# Substitutions in a minibinder against a Burkholderiaceae Fis family transcriptional regulator

Target sequence: MLLPLPAAAVRNRSLKFHACLETVRRGFGQPQHLVELASLMYITWFLQRAGYGDLPLAQFHEAEQYMELANRRGAEKGTWLLDNEGYPSFECLLTLHDQQLSAAPAHAIVSAEDELMRFIDGDSPSPLPAMPA

Starting binder sequence: SSFPEVFKSLYKKLRILFNAKDLEEAVKEGTDIMAANPGDWSTFQQLFESIAKMESAEESVRNLARILLVELKKLEEQQ

Structure prediction before any mutation:
């Protein structure tokens, strides 16, 4: 039987990511917050690829670009912020991920996390497929 | 460079700092990762400087970040 995550686990995970984005927005971001948000972005994509959600691929690439810019800013200036348009982009991803946590069975969420770990520890070029022409 | 590779590198840096149980092993692993990724040295510096000042982190984690900053400086001086 394909059981969902316990409600408390869903709430804690959702709260973690929403608080992370708010921390960054308020100017208290640190590199670990950007890593958390980027992890969210890739896990959300893996879950969508598994059938949970229908956000356009272009929005994932857009979010990835905002992460790249935020990382450059942080590395150069010590300020770990998204561009202004990055916040609604990640709010959209957070909303989708909350829906995924509610709709997906626990094994699908674990599989998406394993997929992220395989990317991190392996030689795969990117979690996101290239944009079509 | 592409963000997926930047993210992979950042994740590994954080994993070293927050999951290490043996300081000597963590220093060696972190130093090896930094040496293999010279294009990322400014990112390593900012990350570890931030963590070294992070009041919410355990002292062992802050200490590791400070040690890795010293190792990074040594690597930069060899260039």
């Amino acid at each position: 039987m394909l059981l969902p995550l316990p409600a408390a686990a869903v709430r804690n995970r959702s709260l973690k990511f929403h608080a992370c984005l708010e921390t960054v927005r308020r100017g208290f971001g640190q590199p670990q917050h950007l890593v958390e948000l980027a992890s969210l972005m890739y896990i959300t994509w893996f879950l969508q690829r598994a059938g949970y959600g229908d956000l356009p691929l272009a929005q994932f690439h857009e979010a990835e670009q905002y992460m790249e810019l935020a990382n450059r800013r942080g590395a150069e200036k010590g300020t770990w912020l998204l561009d202004n348009e990055g916040y609604p982009s990640f709010e959209c991803l957070l909303t989708l991920h909350d829906q995924q946590l509610s709709a997906a069975p626990a094994h699908a969420i674990v599989s998406a996390e394993d997929e992220l770990m395989r990317f991190i520890d392996g030689d795969s070029p990117s979690p996101l497929p290239a944009m079509p022409a | 460079s592409s963000f997926p590779e930047v993210f992979k590198s950042l994740y590994k840096k954080l994993r070293i700092l927050f999951n290490a149980k043996d300081l000597e092993e963590a220093v060696k692993e972190g130093t090896d990762i930094m040496a293999a990724n010279p294009g990322d040295w400014s990112t390593f510096q900012q990350l570890f400087e931030s963590i070294a000042k992070m009041e919410s982190a355990e002292e062992s984690v802050r200490n590791l970040a400070r040690i890795l900053l010293v190792e990074l400086k040594k690597l930069e001086e060899q260039q």

All structures and binding effects described here are computed, not measured, and may be mistaken.

## Helix 1 and the helix 3 contact patch

The first variant carries Leu10Phe + Tyr11Gly + Arg15Glu and is predicted to bind more loosely than its parent, the starting design. In the parent, Leu10 rests on target Val35, Tyr11 covers target Val35, Met117 and Ile120, and Arg15 forms a salt bridge with target Asp121. The variant has no reliable bound structure, but glycine probably forfeits packing, and glutamate could repel the aspartate.

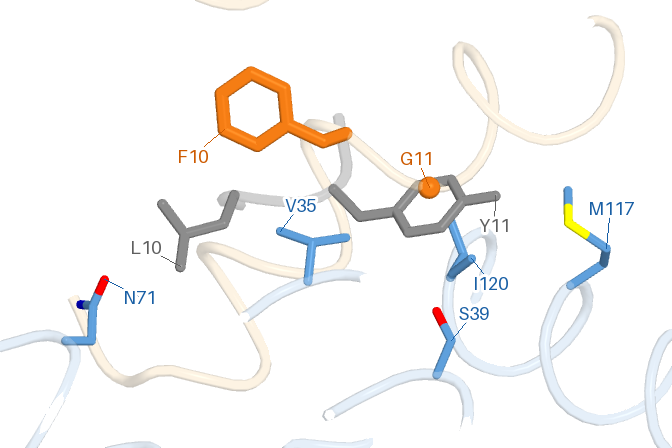
Tyr11Gly and Leu10Phe near target Val35, Met117 and Ile120, with old side chains gray, new ones orange and target residues blue. The close-ups each come from a single predicted structure, whose polar contacts are dashed; the discussion ignores those that don't recur across predictions.

Were the binder to take on Pro4Gln + Leu10Ala + Lys74Glu, the predicted result would be a loss of binding. Pro4 packs against target Glu64, Phe119 and Ser126, while Lys74 makes no lasting contact. The new complex is uncertain; a flexible glutamine may fit less snugly than the proline ring, and alanine may fall short of target Val35.

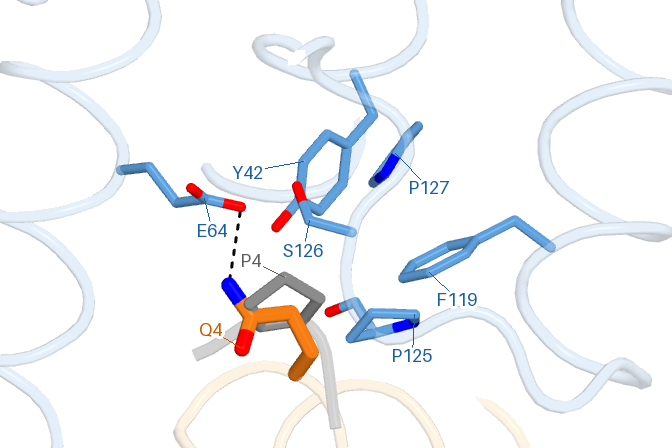
Pro4Gln beside target Glu64, Phe119 and Ser126.

The sequence containing Pro4Gln + Thr43Ile also binds more loosely in the model, and cannot be placed with confidence. The parent's Thr43, on helix 3, only grazes target Ala75. The recurrence of Pro4Gln casts suspicion on losing the proline, without isolating it.

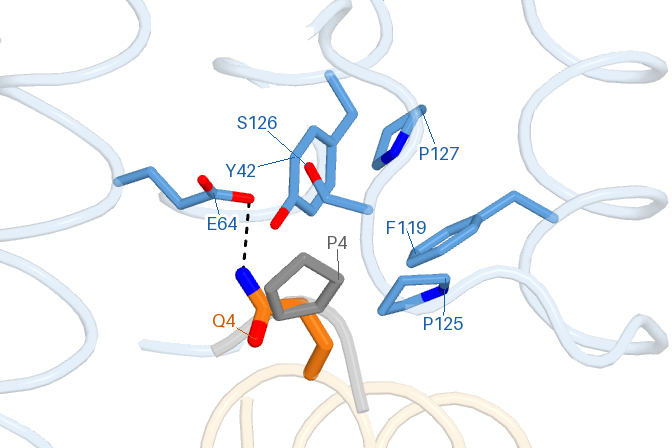
Pro4Gln with target Tyr42, Glu64, Phe119 and Ser126.

What Gln46Ile + Met54Leu does is reduce predicted binding. Gln46 hydrogen-bonds to the backbone of target Ala75 and packs against that residue and target Trp80, whereas Met54 just brushes target Gln32. No dependable pose emerges, but an isoleucine side chain cannot supply the glutamine's hydrogen bond, which may explain the loss.

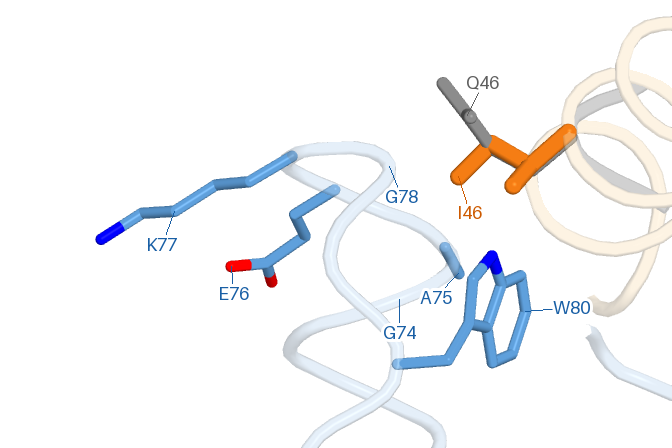
Gln46Ile, overlaid on the parent's pose, near target Gly74, Ala75 and Trp80.

Once Phe7Trp + Arg15Tyr + Ser42Ile is introduced, the modelled interaction is weakened and its geometry becomes unclear. The parent's Phe7 sits in a largely nonpolar pocket of target Val35, Ala38, Ser39, Tyr42, Leu116, Phe119 and Ile120, which tryptophan may overfill. Tyrosine lacks the charge to pair with target Asp121, and the replaced Ser42 has only slight contact with target Ala75.

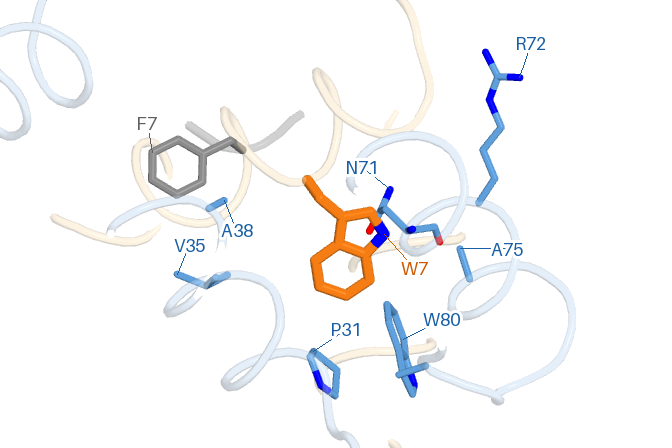
Phe7Trp, overlaid on the parent's pose, with target Val35, Ala38, Asn71 and Trp80.

## The N-terminus and the face of helix 1

For Ser2Thr + Glu29Lys + Asn37His, the computed verdict is an improved binder, which becomes the parent. Thr2 lightly touches target Glu68, where serine had no steady contact, and binder Phe3 stops packing against target Tyr42. Positions 29 and 37 have no consistent target contact before or after. These small changes do not explain the gain.

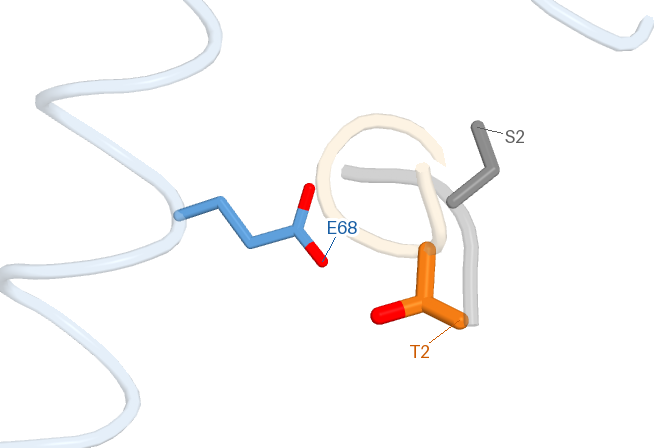
Ser2Thr next to target Glu68.

The next variant, Thr2Leu + Leu10Phe + Arg15Lys, is predicted to be a far looser binder than the new parent, with no trustworthy pose. Leucine removes a hydroxyl near target Glu68, and phenylalanine may crowd target Val35. Lysine keeps the positive charge but may not reproduce arginine's reach and forked hydrogen bonding toward target Asp121.

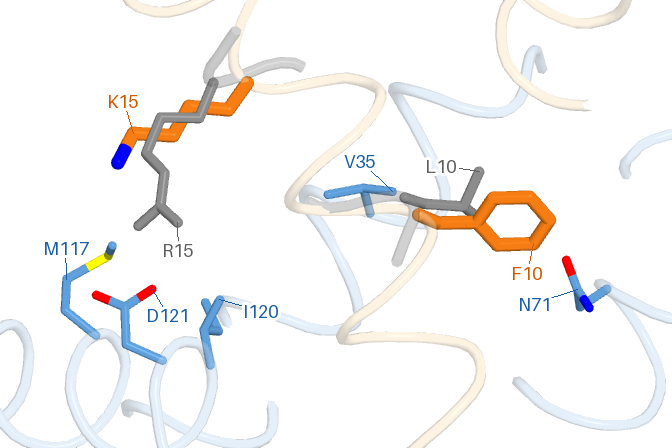
Leu10Phe and Arg15Lys near target Val35 and Asp121.

Adopting Phe7Leu + Lys12Thr + Leu14Lys would bring a large predicted loss of binding. In the parent, Phe7 fills its pocket, Lys12 lies against target Ile120, and Leu14 packs on target Gln32 and Val35. The variant's placement is unresolved, but plausibly the shorter residues leave gaps while Lys14 brings charge against the valine.

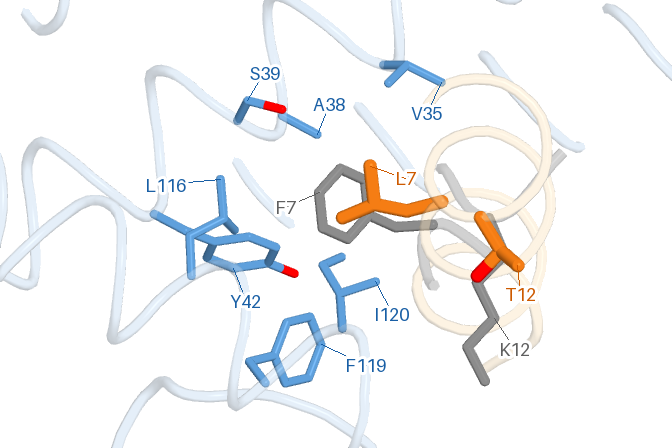
Phe7Leu and Lys12Thr among target Val35, Tyr42, Phe119 and Ile120.

With Phe7Ser + Tyr11Val + Thr43Tyr, the sequence is expected to bind much more loosely and finds no convincing pose. Both rings covering target Val35 and Ile120 are removed, probably leaving that nonpolar surface poorly buried. Tyrosine also adds considerable bulk where Thr43 skims target Pro31, Asn71, Ala75 and Trp80.

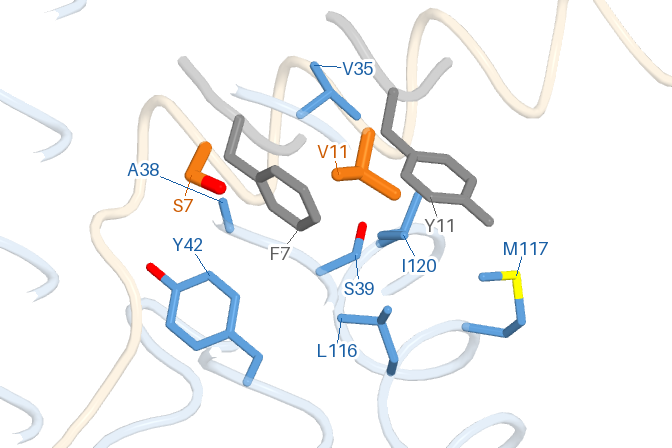
Phe7Ser and Tyr11Val, overlaid on the parent's pose, facing target Val35, Met117 and Ile120.

The effect of Ser1Glu + Pro4Leu + Lys12Met is to cut predicted binding sharply. In this parent Ser1 hydrogen-bonds to target Glu68, Pro4 packs against target Glu64 and Ser126, and Lys12 meets target Ile120. Without a reliable complex the cause is uncertain, though Glu1 may repel target Glu68 and leucine may suit the proline's site poorly.

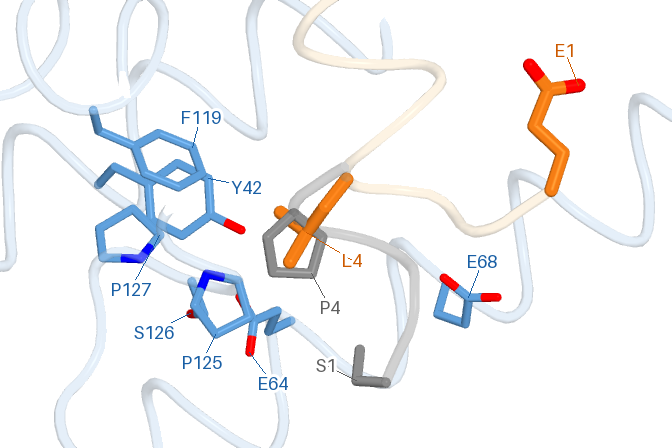
Pro4Leu and Ser1Glu near target Glu64, Glu68 and Ser126.

After Phe3Tyr + Glu5Tyr + Leu14Val, the computed interaction is badly undermined and no clear binding mode remains. Phe3 nestles against target Ala38, Glu64, Met67, Glu68 and Asn71, where an added hydroxyl may find no room. Valine may lose Leu14's reach to target Gln32 and Val35. The replaced Glu5 is only marginally in contact with target Ser124 and Pro125.

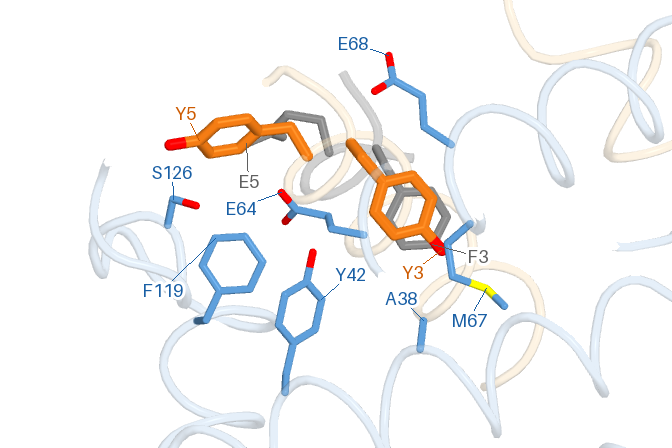
Phe3Tyr and Glu5Tyr with target Ala38, Met67, Glu68 and Ser126.

## Helix 3 near target Pro31 and Ala75

The Ser42Ala + Leu47Tyr variant is assessed as an impaired binder in the prediction, with an uncertain pose. In this parent Ser42 hydrogen-bonds to the backbone of target Ala75, which an alanine side chain cannot do. Leu47 packs against target Pro31 and Gln32, where tyrosine may be too large.

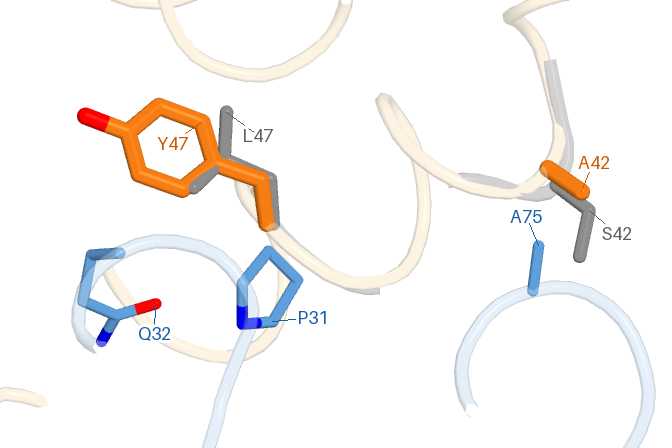
Leu47Tyr and Ser42Ala, overlaid on the parent's pose, beside target Pro31, Gln32 and Ala75.

Evaluated next is Gly30Ala + Thr43Ile, which gives a far tighter predicted binder and is carried forward. Where threonine only skimmed the surface, Ile43 packs against target Pro31, Ala75 and Trp80, a nonpolar patch suited to its hydrocarbon side chain. Binder Phe3 gains a backbone hydrogen bond to target Glu68 as Ser1 loses its bond there, and Gln46 now contacts target Pro31.

Position 30 makes no steady target contact either way, but alanine may stabilize helix 2, so the credit cannot be assigned. The earlier loss with Thr43Ile may reflect the accompanying Pro4Gln, although the parent also differed.

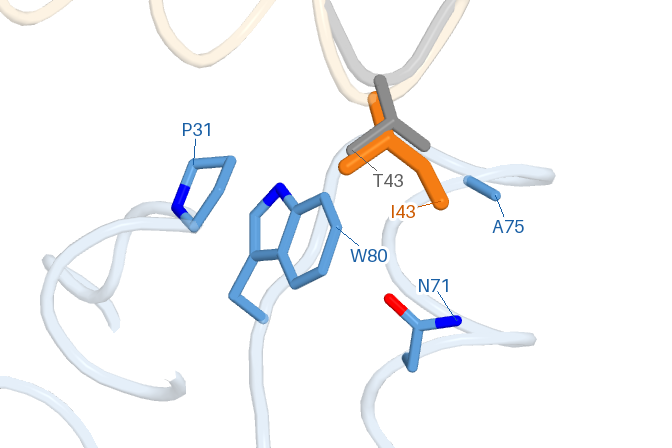
Thr43Ile beside target Pro31, Asn71, Ala75 and Trp80.

## Along helix 1 and across to helix 3

If the new parent took on Arg15Lys + Phe48Leu, predicted binding would fall steeply. No secure pose shows whether lysine retains Arg15's salt bridge with target Asp121. Phe48 has no persistent target contact, so shrinking it could instead disturb the binder's own packing.

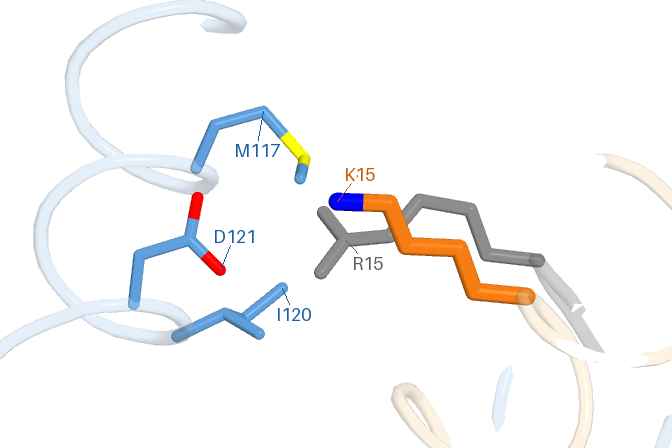
Arg15Lys near target Met117, Ile120 and Asp121.

The sequence bearing Ser9Asp + Arg15Lys + Asp22Asn likewise binds far more loosely in the model, its orientation undetermined. Neither Ser9 nor Asp22 engages the target steadily. Arg15Lys has now accompanied large losses with different partners, suggesting that positive charge alone is not enough opposite target Asp121.

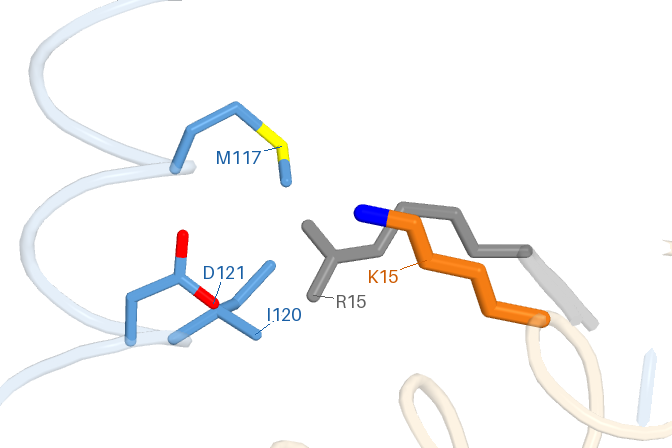
Arg15Lys with target Asp121 and neighboring Met117 and Ile120.

What Pro4Trp + Leu14Tyr + Met54His does is greatly reduce expected binding. Large rings replace Pro4, against target Glu64 and Ser126, and Leu14, against target Gln32 and Val35; Met54 is only peripheral to target Gln32. Crowding is a reasonable inference, though no confident structure is available to show it.

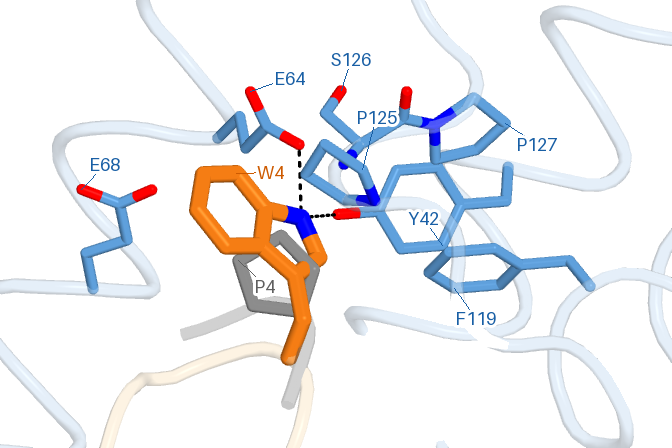
Pro4Trp near target Tyr42, Glu64, Phe119 and Ser126.

Once Phe3Leu + Leu47Tyr is in place, the predicted interaction is severely weakened and the pose is in doubt. Phe3 packs against target Ala38, Met67, Glu68 and Asn71, a surface leucine may cover less fully. Tyrosine at position 47 again may be too bulky for target Pro31 and Gln32.

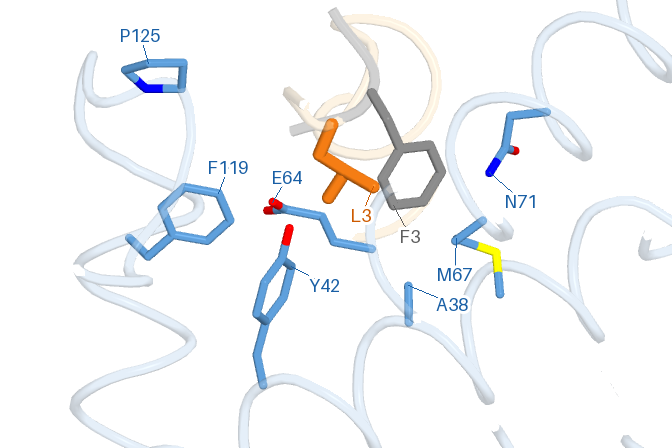
Phe3Leu among target Ala38, Met67 and Asn71.

For Tyr11His + Arg15Pro + Ile43Thr, the modelled verdict is a heavily impaired binder with no settled pose. Proline removes the salt bridge with target Asp121 and may distort helix 1, while threonine probably surrenders the packing on target Pro31, Ala75 and Trp80. The effect of histidine against target Val35, Met117 and Ile120 cannot be separated from these.

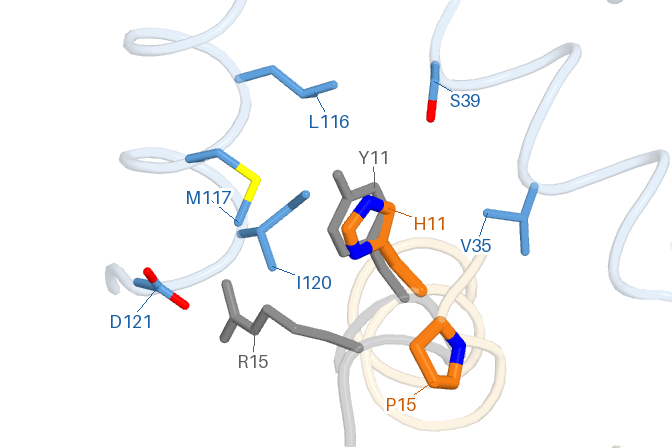
Tyr11His and Arg15Pro near target Val35, Met117, Ile120 and Asp121.

The variant with Tyr11His + Lys13Leu + Ser42Asn is predicted to bind far more tightly than the parent, and replaces it. His11 preserves tyrosine's packing on target Val35, Met117 and Ile120, and Asn42 preserves serine's hydrogen bond to the backbone of target Ala75. Position 13 remains without steady target contact. The retained contacts do not account for so large a gain, but histidine is evidently tolerated, pointing to Arg15Pro or Ile43Thr in the preceding loss.

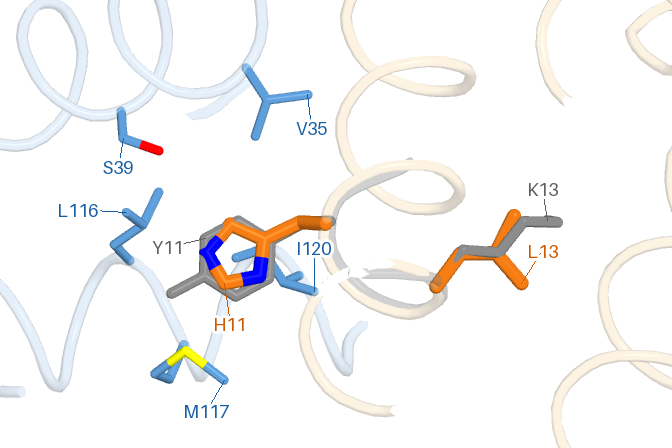
Tyr11His and Lys13Leu with target Val35, Met117 and Ile120.

## The interface as a whole

This last variant is the best overall, with a confidently modelled interface and much stronger predicted binding than the starting design. It carries Ser2Thr + Tyr11His + Lys13Leu + Glu29Lys + Gly30Ala + Asn37His + Ser42Asn + Thr43Ile.

Final binder sequence: STFPEVFKSLHKLLRILFNAKDLEEAVKKATDIMAAHPGDWNIFQQLFESIAKMESAEESVRNLARILLVELKKLEEQQ

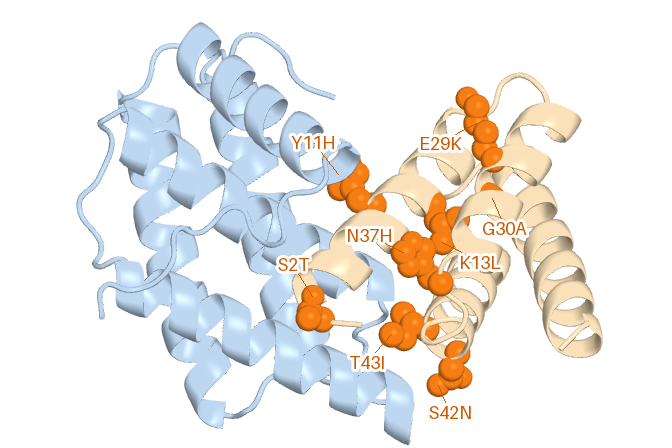
The final complex, with the target pale blue, the binder pale orange and side chains that differ from the start as orange spheres.

The predictions favor a closely fitted helix 1, with Phe7 in the pocket bounded by target Val35, Tyr42, Leu116, Phe119 and Ile120, Phe3 against target Ala38 and Met67, and compact Pro4 beside target Ser126. Leucines at positions 10 and 14 and a ring at position 11, histidine or tyrosine, cover target Val35. Binder Lys8 hydrogen-bonds to the backbone of target Phe119, Gly122 and Ser124, Lys12 lies on target Ile120, and Arg15 pairs with target Asp121.

On helix 3, they favor nonpolar Ile43 against target Ala75 and Trp80, and Leu47 against target Pro31 and Gln32. Polar side chains complete this patch: binder Asn42 bonds to the backbone of target Ala75, Gln46 to target Trp80 and the backbone of target Gly74, and Ser50 to target Gln32.

Because substitutions were always combined, individual preferences remain inferences. The predictions argue against resizing Phe3, Phe7, Leu10, Leu14 or Leu47, replacing Pro4, removing the ring at position 11 or the hydrogen-bonding groups at positions 42 and 46, and exchanging Arg15, even for lysine.